# Editing an antibody Fv against a DUF3263 protein

The target is a DUF3263 domain-containing protein from Actinomycetes, or possibly one domain of it: MTSIMTTELLDFEEQWPRWSGRKDEAIRARFGVPPARYFQLLEHAIDTREALEARPILVRRLLRQRAVGGRRNAS

The starting antibody Fv, with heavy (H:) and light (L:) chains each numbered sequentially, is: VH: EVQLQQSGAELVKPGASVKLSCTASGFTITLYWIHWVKQRPEQGLEWIGRIIPVVDITKYDPKFQGKATITADTSSNTAYLQLSSLTSEDTAVYYCARLKDGAYWGQGTTLTVSS VL: DIVLTQSQKFMSTSVGDRVSVTCKASQNIYDYLAWYQQKPGQSPKALIYSATNRHSGVPDRFTGSGSGTDFTLTISNVQSEDLAEYFCQQSDSRILTFGGGTKLEIK

Structure prediction before any mutation:
Amino acid sequence: MTSIMTTELLDFEEQWPRWSGRKDEAIRARFGVPPARYFQLLEHAIDTREALEARPILVRRLLRQRAVGGRRNAS
Amino acid sequence: EVQLQQSGAELVKPGASVKLSCTASGFTITLYWIHWVKQRPEQGLEWIGRIIPVVDITKYDPKFQGKATITADTSSNTAYLQLSSLTSEDTAVYYCARLKDGAYWGQGTTLTVSS
Amino acid sequence: DIVLTQSQKFMSTSVGDRVSVTCKASQNIYDYLAWYQQKPGQSPKALIYSATNRHSGVPDRFTGSGSGTDFTLTISNVQSEDLAEYFCQQSDSRILTFGGGTKLEIK
């Protein structure tokens, strides 16, 4: 069982702010998980006080994106 | 010391609305998630929803969509739960809570809906 | 919705005993499970987060174990003050859910 740190997820979102097939490939390469699992992990990470304190602008944006229909709920 | 102080017990009639309050001390609610939980003896604990005050975004269990409205006023460090169209099924104890990053629960507010 | 089943609604034990409270999730929730204690007339208190981690101030006789779908709260050397209802709660979903609770009675 591999633990992915919150900072790694947030750094990746800084590098890849928009959804794309290339982002999905990068997720698999970087984290070794399916994109669906990655976004689930990201959802958990941004729902923490630690993340919001560490990266307030990024986390606020990600929380807003999830509120209006995040990538996982695009179906 | 972290505390969540809830408003006092309410006795209301069916069909009315009520607004319960939850005031934080020892922390500011802006950077935290405030959850609301309903408790009835035979149904246990039911999560109603949460608010993320810094972005003013809420999430509700579908069972409470249309019944509950969660808001926050960061200037008064207070979260609110409004319940509409009250019925006897709404008679319960209601808790506010900070569930992640420590477990701080308010003392609970008893709501009784009776004619 | 993710259903958490606590199959034992009531358990009876004696001071000094070891008791296990179980929680089964309807789907894999990894380690996103918490345990709460609620004593009569009180608000819930957190015992365990992330399936296995004790909150600060929680006695080490409380142990969380499991992952995936099957989770256990074990209370060793049960004390009279452990008279309470114990709930599991999952946070893997955006919709949080609680188990039905297990009431622990002390003989």

Every structure and outcome here comes from a model's prediction, and none from an experiment.

## The heavy-chain loops and CDR-L3

The first mutant changes H:valine 54 to arginine, in CDR-H2, and L:arginine 94 to lysine, in CDR-L3. The starting design, our template, has no reliable pose from which to read contacts. With these edits, it is predicted to bind less strongly. The mutant's placement is also uncertain, and neither edit can be blamed alone.

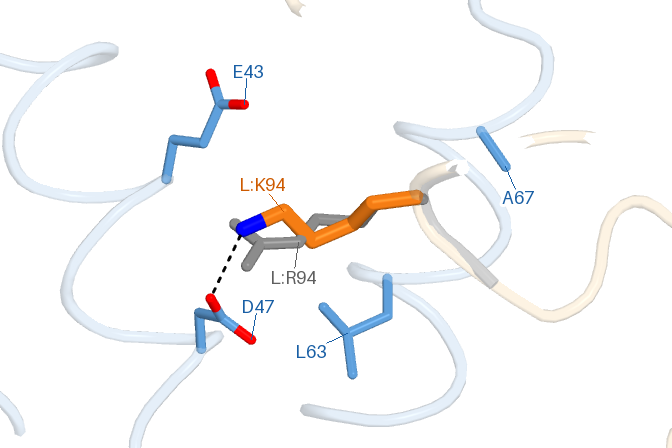
L:arginine 94 to lysine near target Glu43, Asp47, Leu63 and Ala67, with the old binder laid onto the new pose (old side chain gray, new orange, target blue). Dashes in these pictures mark polar contacts in a single prediction; the description keeps to bonds found in a majority of the models.

Next comes H:isoleucine 57 to proline, at another CDR-H2 position with unknown contacts. Predicted engagement with the target fades. Proline restricts the backbone, which may not suit this loop, but there is no dependable pose to check.

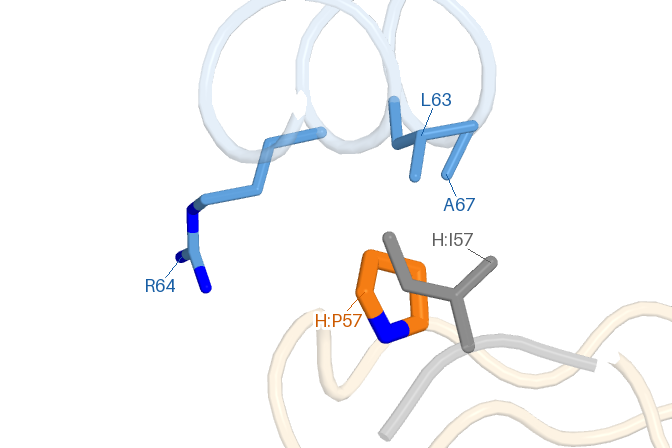
H:isoleucine 57 to proline, with target Leu63, Arg64 and Ala67.

Changing H:arginine 50 to glutamine and H:isoleucine 57 to leucine also alters CDR-H2, where the old contacts are unknown. The pair likely disfavors complex formation. One edit removes a charge and the other moves a branch point, but the pose stays unresolved and their effects cannot be separated.

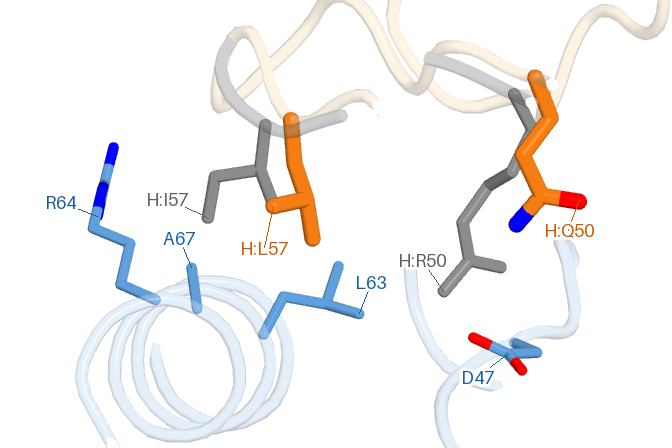
H:arginine 50 to glutamine and H:isoleucine 57 to leucine, with target Asp47, Leu63, Arg64 and Ala67.

In CDR-H1, H:tyrosine 32 to lysine replaces a ring that has no assignable partner. The predicted binding verdict is unfavorable. No trustworthy contacts emerge to explain it.

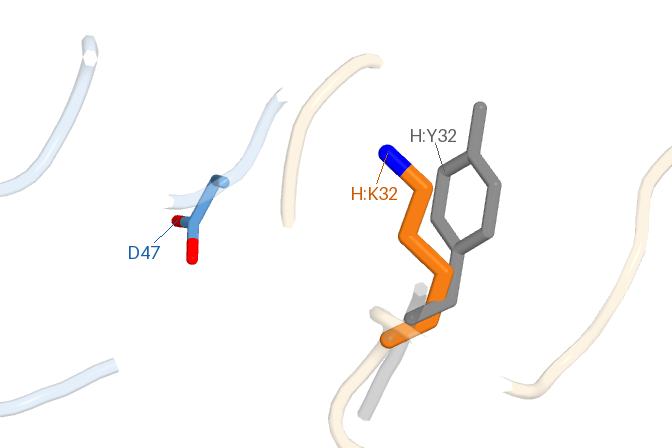
H:tyrosine 32 to lysine near target Asp47, with the old binder laid onto the new pose.

The same ring is replaced in H:tyrosine 32 to leucine. Judged against the template, the modelled hold is about the same, and the template stays. H:Leu32 grazes target Arg49. That neighbor suggests why leucine is tolerated where lysine is not: lysine would bring like charges together.

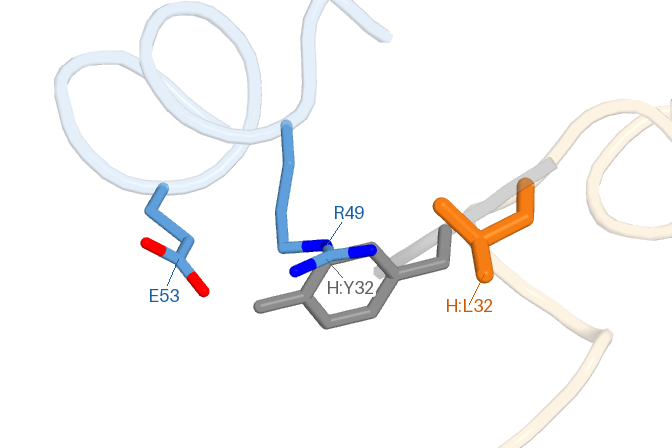
H:tyrosine 32 to leucine, with target Arg49 and Glu53.

In CDR-H3, H:glycine 102 to aspartate adds a side chain at a position with no established contacts. The edit is predicted to stabilize binding, and this mutant becomes the template. H:Asp102 forms a salt bridge with target Arg49, a charge pairing that plausibly helps fix the antibody in one orientation.

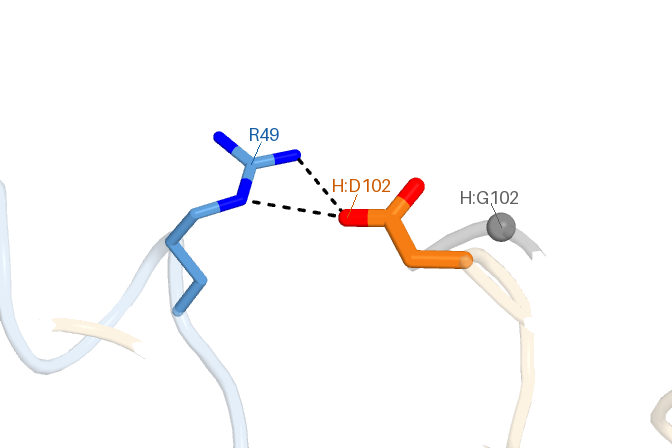
H:glycine 102 to aspartate, with target Arg49.

## CDR-L1

The edit L:tyrosine 32 to methionine replaces a ring that rests against target His44. Edited this way, the binder is expected to bind less strongly. L:Met32 still lies against His44, so the contacts alone do not explain the loss. A flexible chain may support histidine less well than a flat ring does.

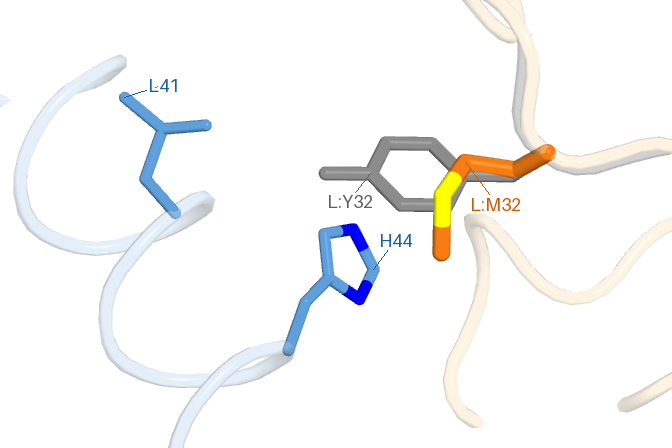
L:tyrosine 32 to methionine, with target Leu41 and His44.

Nearby, L:tyrosine 30 to isoleucine alters a residue that leans on target Arg37 and hydrogen-bonds to Gln40. Modelled engagement weakens. L:Ile30 only brushes those residues, probably because it lacks tyrosine's reach, broad face and hydroxyl.

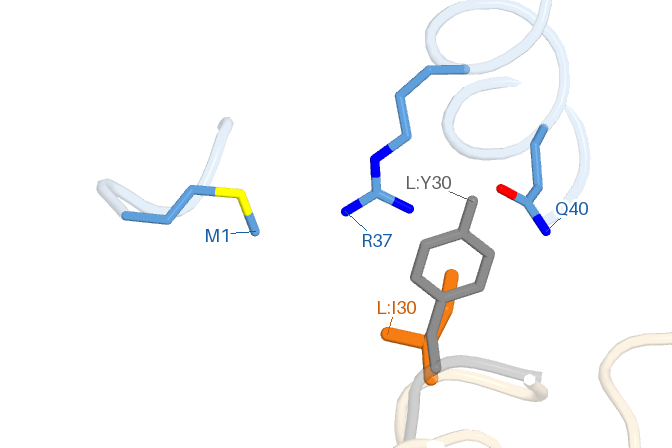
L:tyrosine 30 to isoleucine, with target Met1, Arg37 and Gln40.

## CDR-H2 and the CDR1 loops

In H:valine 54 to alanine, the old side chain presses against target Leu52 and Arg60. The edit likely favors complex formation by a wide margin, and it enters the template. H:Ala54 makes only light contact with Leu52, Arg60 and Arg64, and a salt bridge from H:Lys100 to target Asp47 disappears. Lost contacts do not explain a gain, but perhaps valine crowds this spot and alanine lets the loop settle.

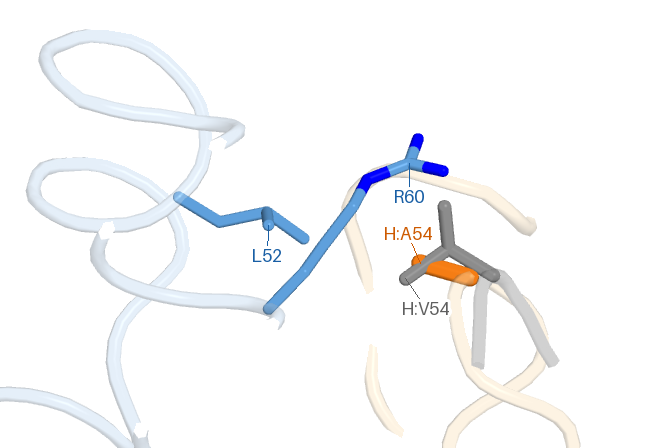
H:valine 54 to alanine, with target Leu52 and Arg60.

The edit H:leucine 31 to histidine changes a CDR-H1 residue that lies against target Glu53. The computed verdict is strongly unfavorable. The mutant can no longer be placed with confidence, suggesting that a rigid, polar ring substitutes poorly for leucine here.

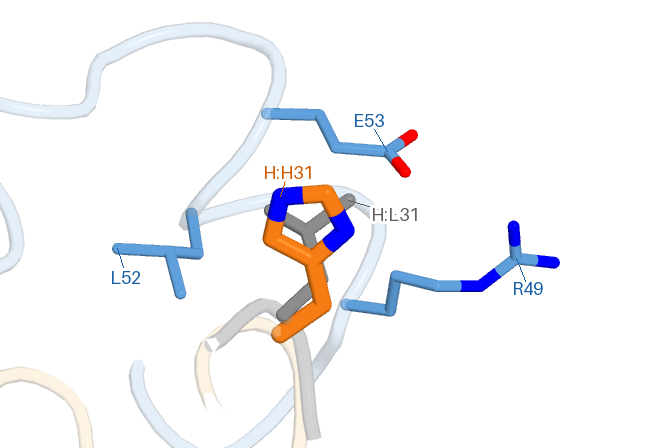
H:leucine 31 to histidine, with target Arg49, Leu52 and Glu53.

Next door, H:threonine 30 to valine alters a residue that just skims target Leu52. Against the template, the predicted hold is looser. H:Val30 skims Leu52 too, leaving the result unexplained by contacts. Threonine's hydroxyl may matter to the loop itself.

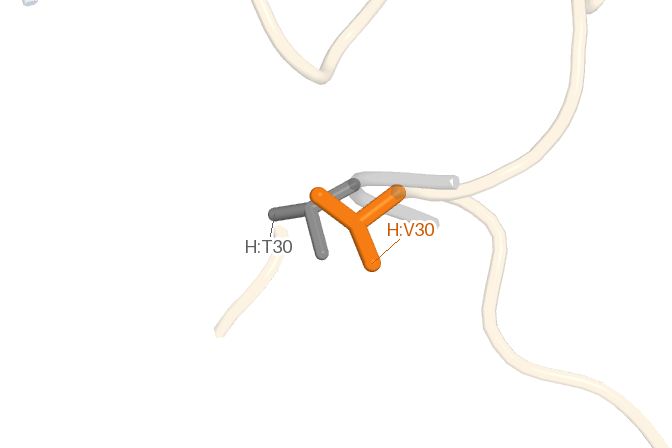
H:threonine 30 to valine, with no target residue close enough to be drawn.

With L:tyrosine 30 to valine, we return to the ring that contacts target Arg37 and Gln40. The edit is predicted to destabilize binding greatly. L:Val30 keeps only a slight touch on Arg37, and the return of the salt bridge between H:Lys100 and target Asp47 does not compensate. Tyrosine, isoleucine and valine rank in order of size, so reach probably matters.

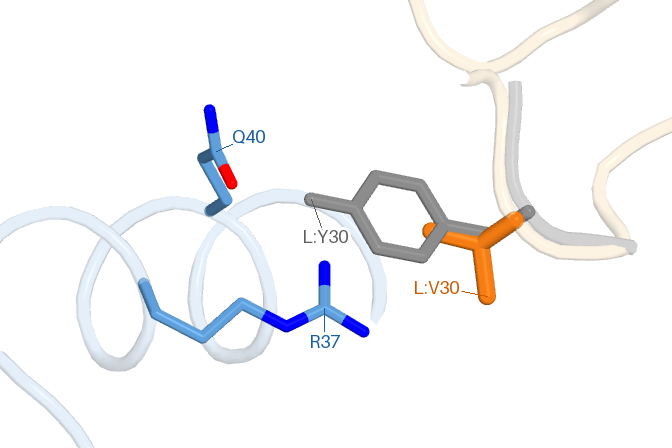
L:tyrosine 30 to valine, with target Arg37 and Gln40.

Another mutant combines H:valine 55 to glutamine with L:tyrosine 32 to glutamine. The valine nestles among target Arg60, Leu63 and Arg64, while the tyrosine meets His44. With both edits, the binder is predicted to bind far less strongly. No reliable pose remains. Each edit trades a packing surface for a flexible polar chain, and either or both could be responsible.

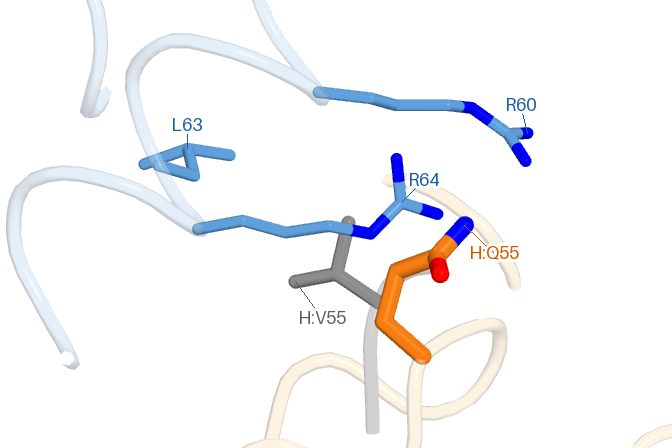
H:valine 55 to glutamine near target Arg60, Leu63 and Arg64, with the mutant laid onto the earlier design's pose.

The single edit H:valine 55 to proline changes that same contact with target Arg60, Leu63 and Arg64. Predicted engagement fades sharply, and the placement is again uncertain. Proline is also largely nonpolar, so valine's shape or its backbone geometry probably matters as well.

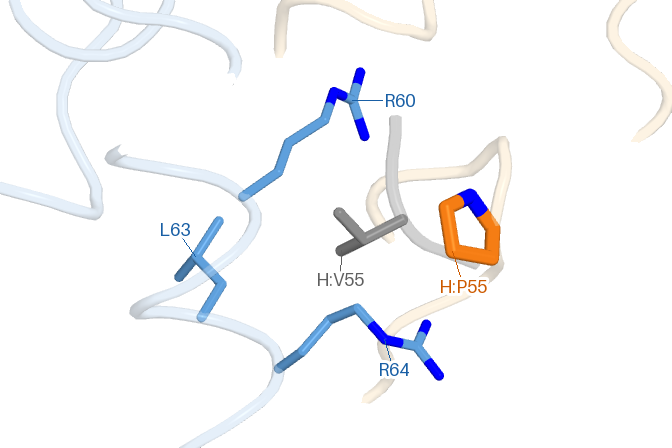
H:valine 55 to proline, with target Arg60, Leu63 and Arg64.

Now H:tryptophan 33 to threonine accompanies H:alanine 54 to glutamine. The tryptophan hydrogen-bonds to target Asp47 and covers Asp47, Thr48, Leu52 and Leu63, while the alanine grazes Leu52, Arg60 and Arg64. Together the edits likely disfavor complex formation heavily. The pose becomes unreliable. Removing the broad ring could leave a gap, and glutamine could crowd H:54, but this mutant cannot distinguish the two.

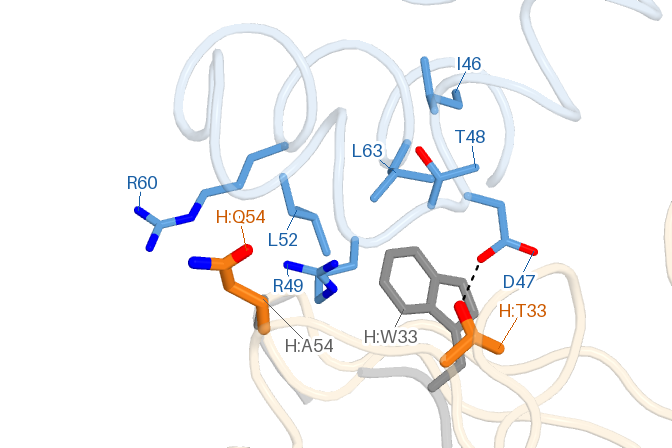
H:tryptophan 33 to threonine and H:alanine 54 to glutamine, with target residues including Asp47, Thr48, Leu52, Arg60 and Leu63.

## The CDR3 loops and CDR-H1

In CDR-L3, L:aspartate 92 to tyrosine comes with L:arginine 94 to glutamine. The aspartate makes hydrogen bonds to target His44, including one through the backbone. The arginine lies against target Glu43 and Arg66, forming a salt bridge with the first but sharing the charge of the second.

The predicted verdict is favorable, and both edits join the template. L:Tyr92 keeps the backbone bond and packs against Gln40 and His44, while L:Gln94 hydrogen-bonds to Asp47 and Arg66. Added packing and relief of repulsion may together outweigh the lost salt bridge, though neither edit is tested alone.

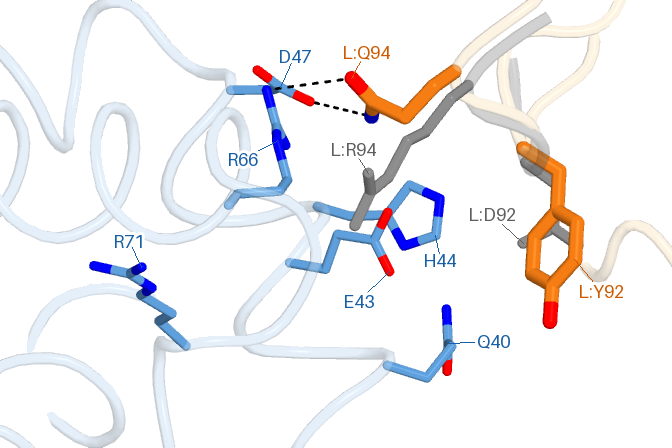
L:aspartate 92 to tyrosine and L:arginine 94 to glutamine, with target residues including Gln40, Glu43, His44, Asp47 and Arg66.

The edit H:leucine 31 to phenylalanine enlarges a residue that now touches target Leu52 and Glu53. Compared with the template, the modelled hold is far looser. H:Phe31 retains only Leu52, and H:Trp33 loses its packing against target Thr48, Leu52 and Leu63. Elsewhere, H:Arg50 gains a salt bridge to Asp47 and H:Ile57 meets Leu63. The ring seems to shift the interface at the tryptophan's expense, which fits histidine's poor showing at H:31.

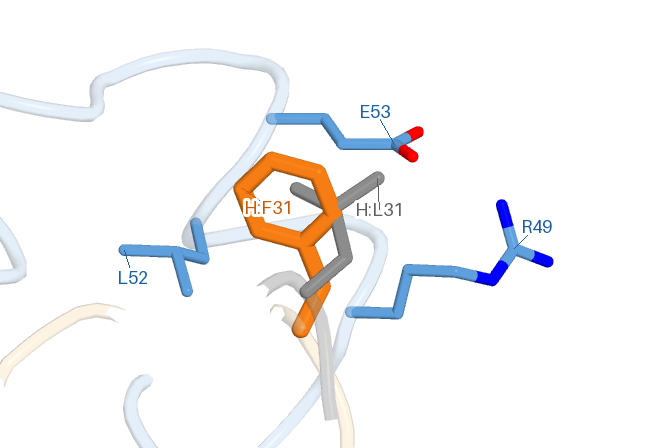
H:leucine 31 to phenylalanine, with target Arg49, Leu52 and Glu53.

In H:aspartate 102 to glutamate, the side chain that forms a salt bridge with target Arg49 grows by one carbon. The edit is predicted to be strongly destabilizing for binding. H:Glu102 finds no steady partner, and H:Lys100 loses its hydrogen bond to the backbone of target Asp47. With charge unchanged, length is the likely cause.

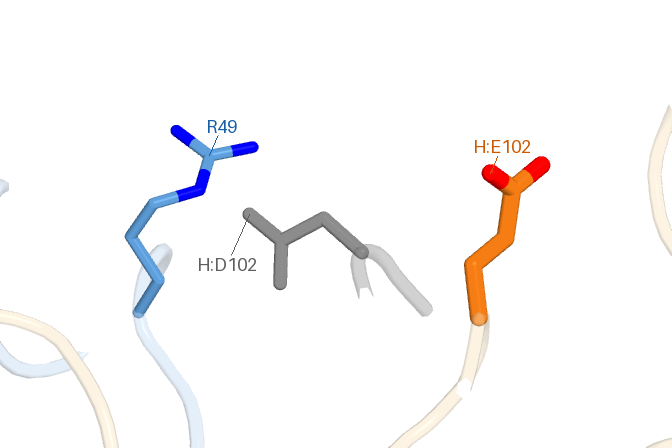
H:aspartate 102 to glutamate, with target Arg49.

## The interface as a whole

The best design carries H:Ala54, H:Asp102, L:Tyr92 and L:Gln94. It is predicted to bind far better than the start, with a confidently modelled interface: VH: EVQLQQSGAELVKPGASVKLSCTASGFTITLYWIHWVKQRPEQGLEWIGRIIPAVDITKYDPKFQGKATITADTSSNTAYLQLSSLTSEDTAVYYCARLKDDAYWGQGTTLTVSS VL: DIVLTQSQKFMSTSVGDRVSVTCKASQNIYDYLAWYQQKPGQSPKALIYSATNRHSGVPDRFTGSGSGTDFTLTISNVQSEDLAEYFCQQSYSQILTFGGGTKLEIK

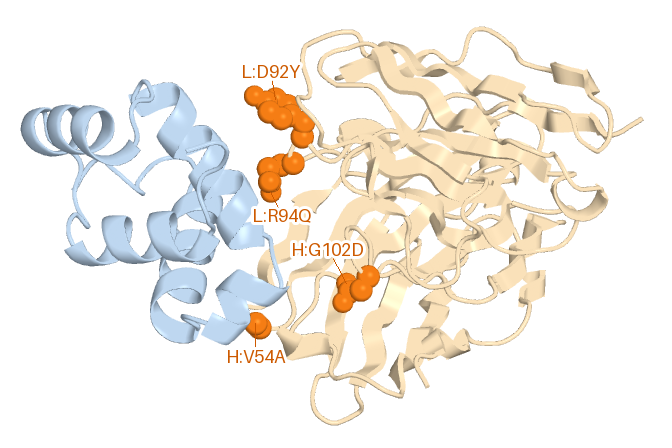
The final complex, with the target pale blue, the binder pale orange and side chains that differ from the start as orange spheres.

Around target Arg49, the predictions favor a short acid at H:102, with H:Tyr32 adding packing and a hydrogen bond and H:Lys100 bonding to the nearby Asp47 backbone. The surface from target Asp47 to Ala67 suits closely fitted, mostly nonpolar side chains: H:Trp33 across Asp47, Thr48, Leu52 and Leu63, flanked by H:Leu31, H:Ile52, H:Val55 and H:Ile57, with a small alanine at H:54. H:Trp33 is edited only alongside another change and H:Ile52 never, so their case rests mainly on contacts.

Along target Arg37, Gln40 and His44, the predictions favor tyrosines at L:30 and L:32. They also favor tyrosine at L:92 paired with a neutral hydrogen-bonding residue at L:94, between target Asp47 and Arg66.

The models argue against rings at H:31, proline at H:55 or H:57, lysine at H:32, valine at H:30, a longer acid at H:102 and aliphatic replacements for the CDR-L1 tyrosines. Overall, they appear to reward fit more than any extra salt bridge to target Asp47.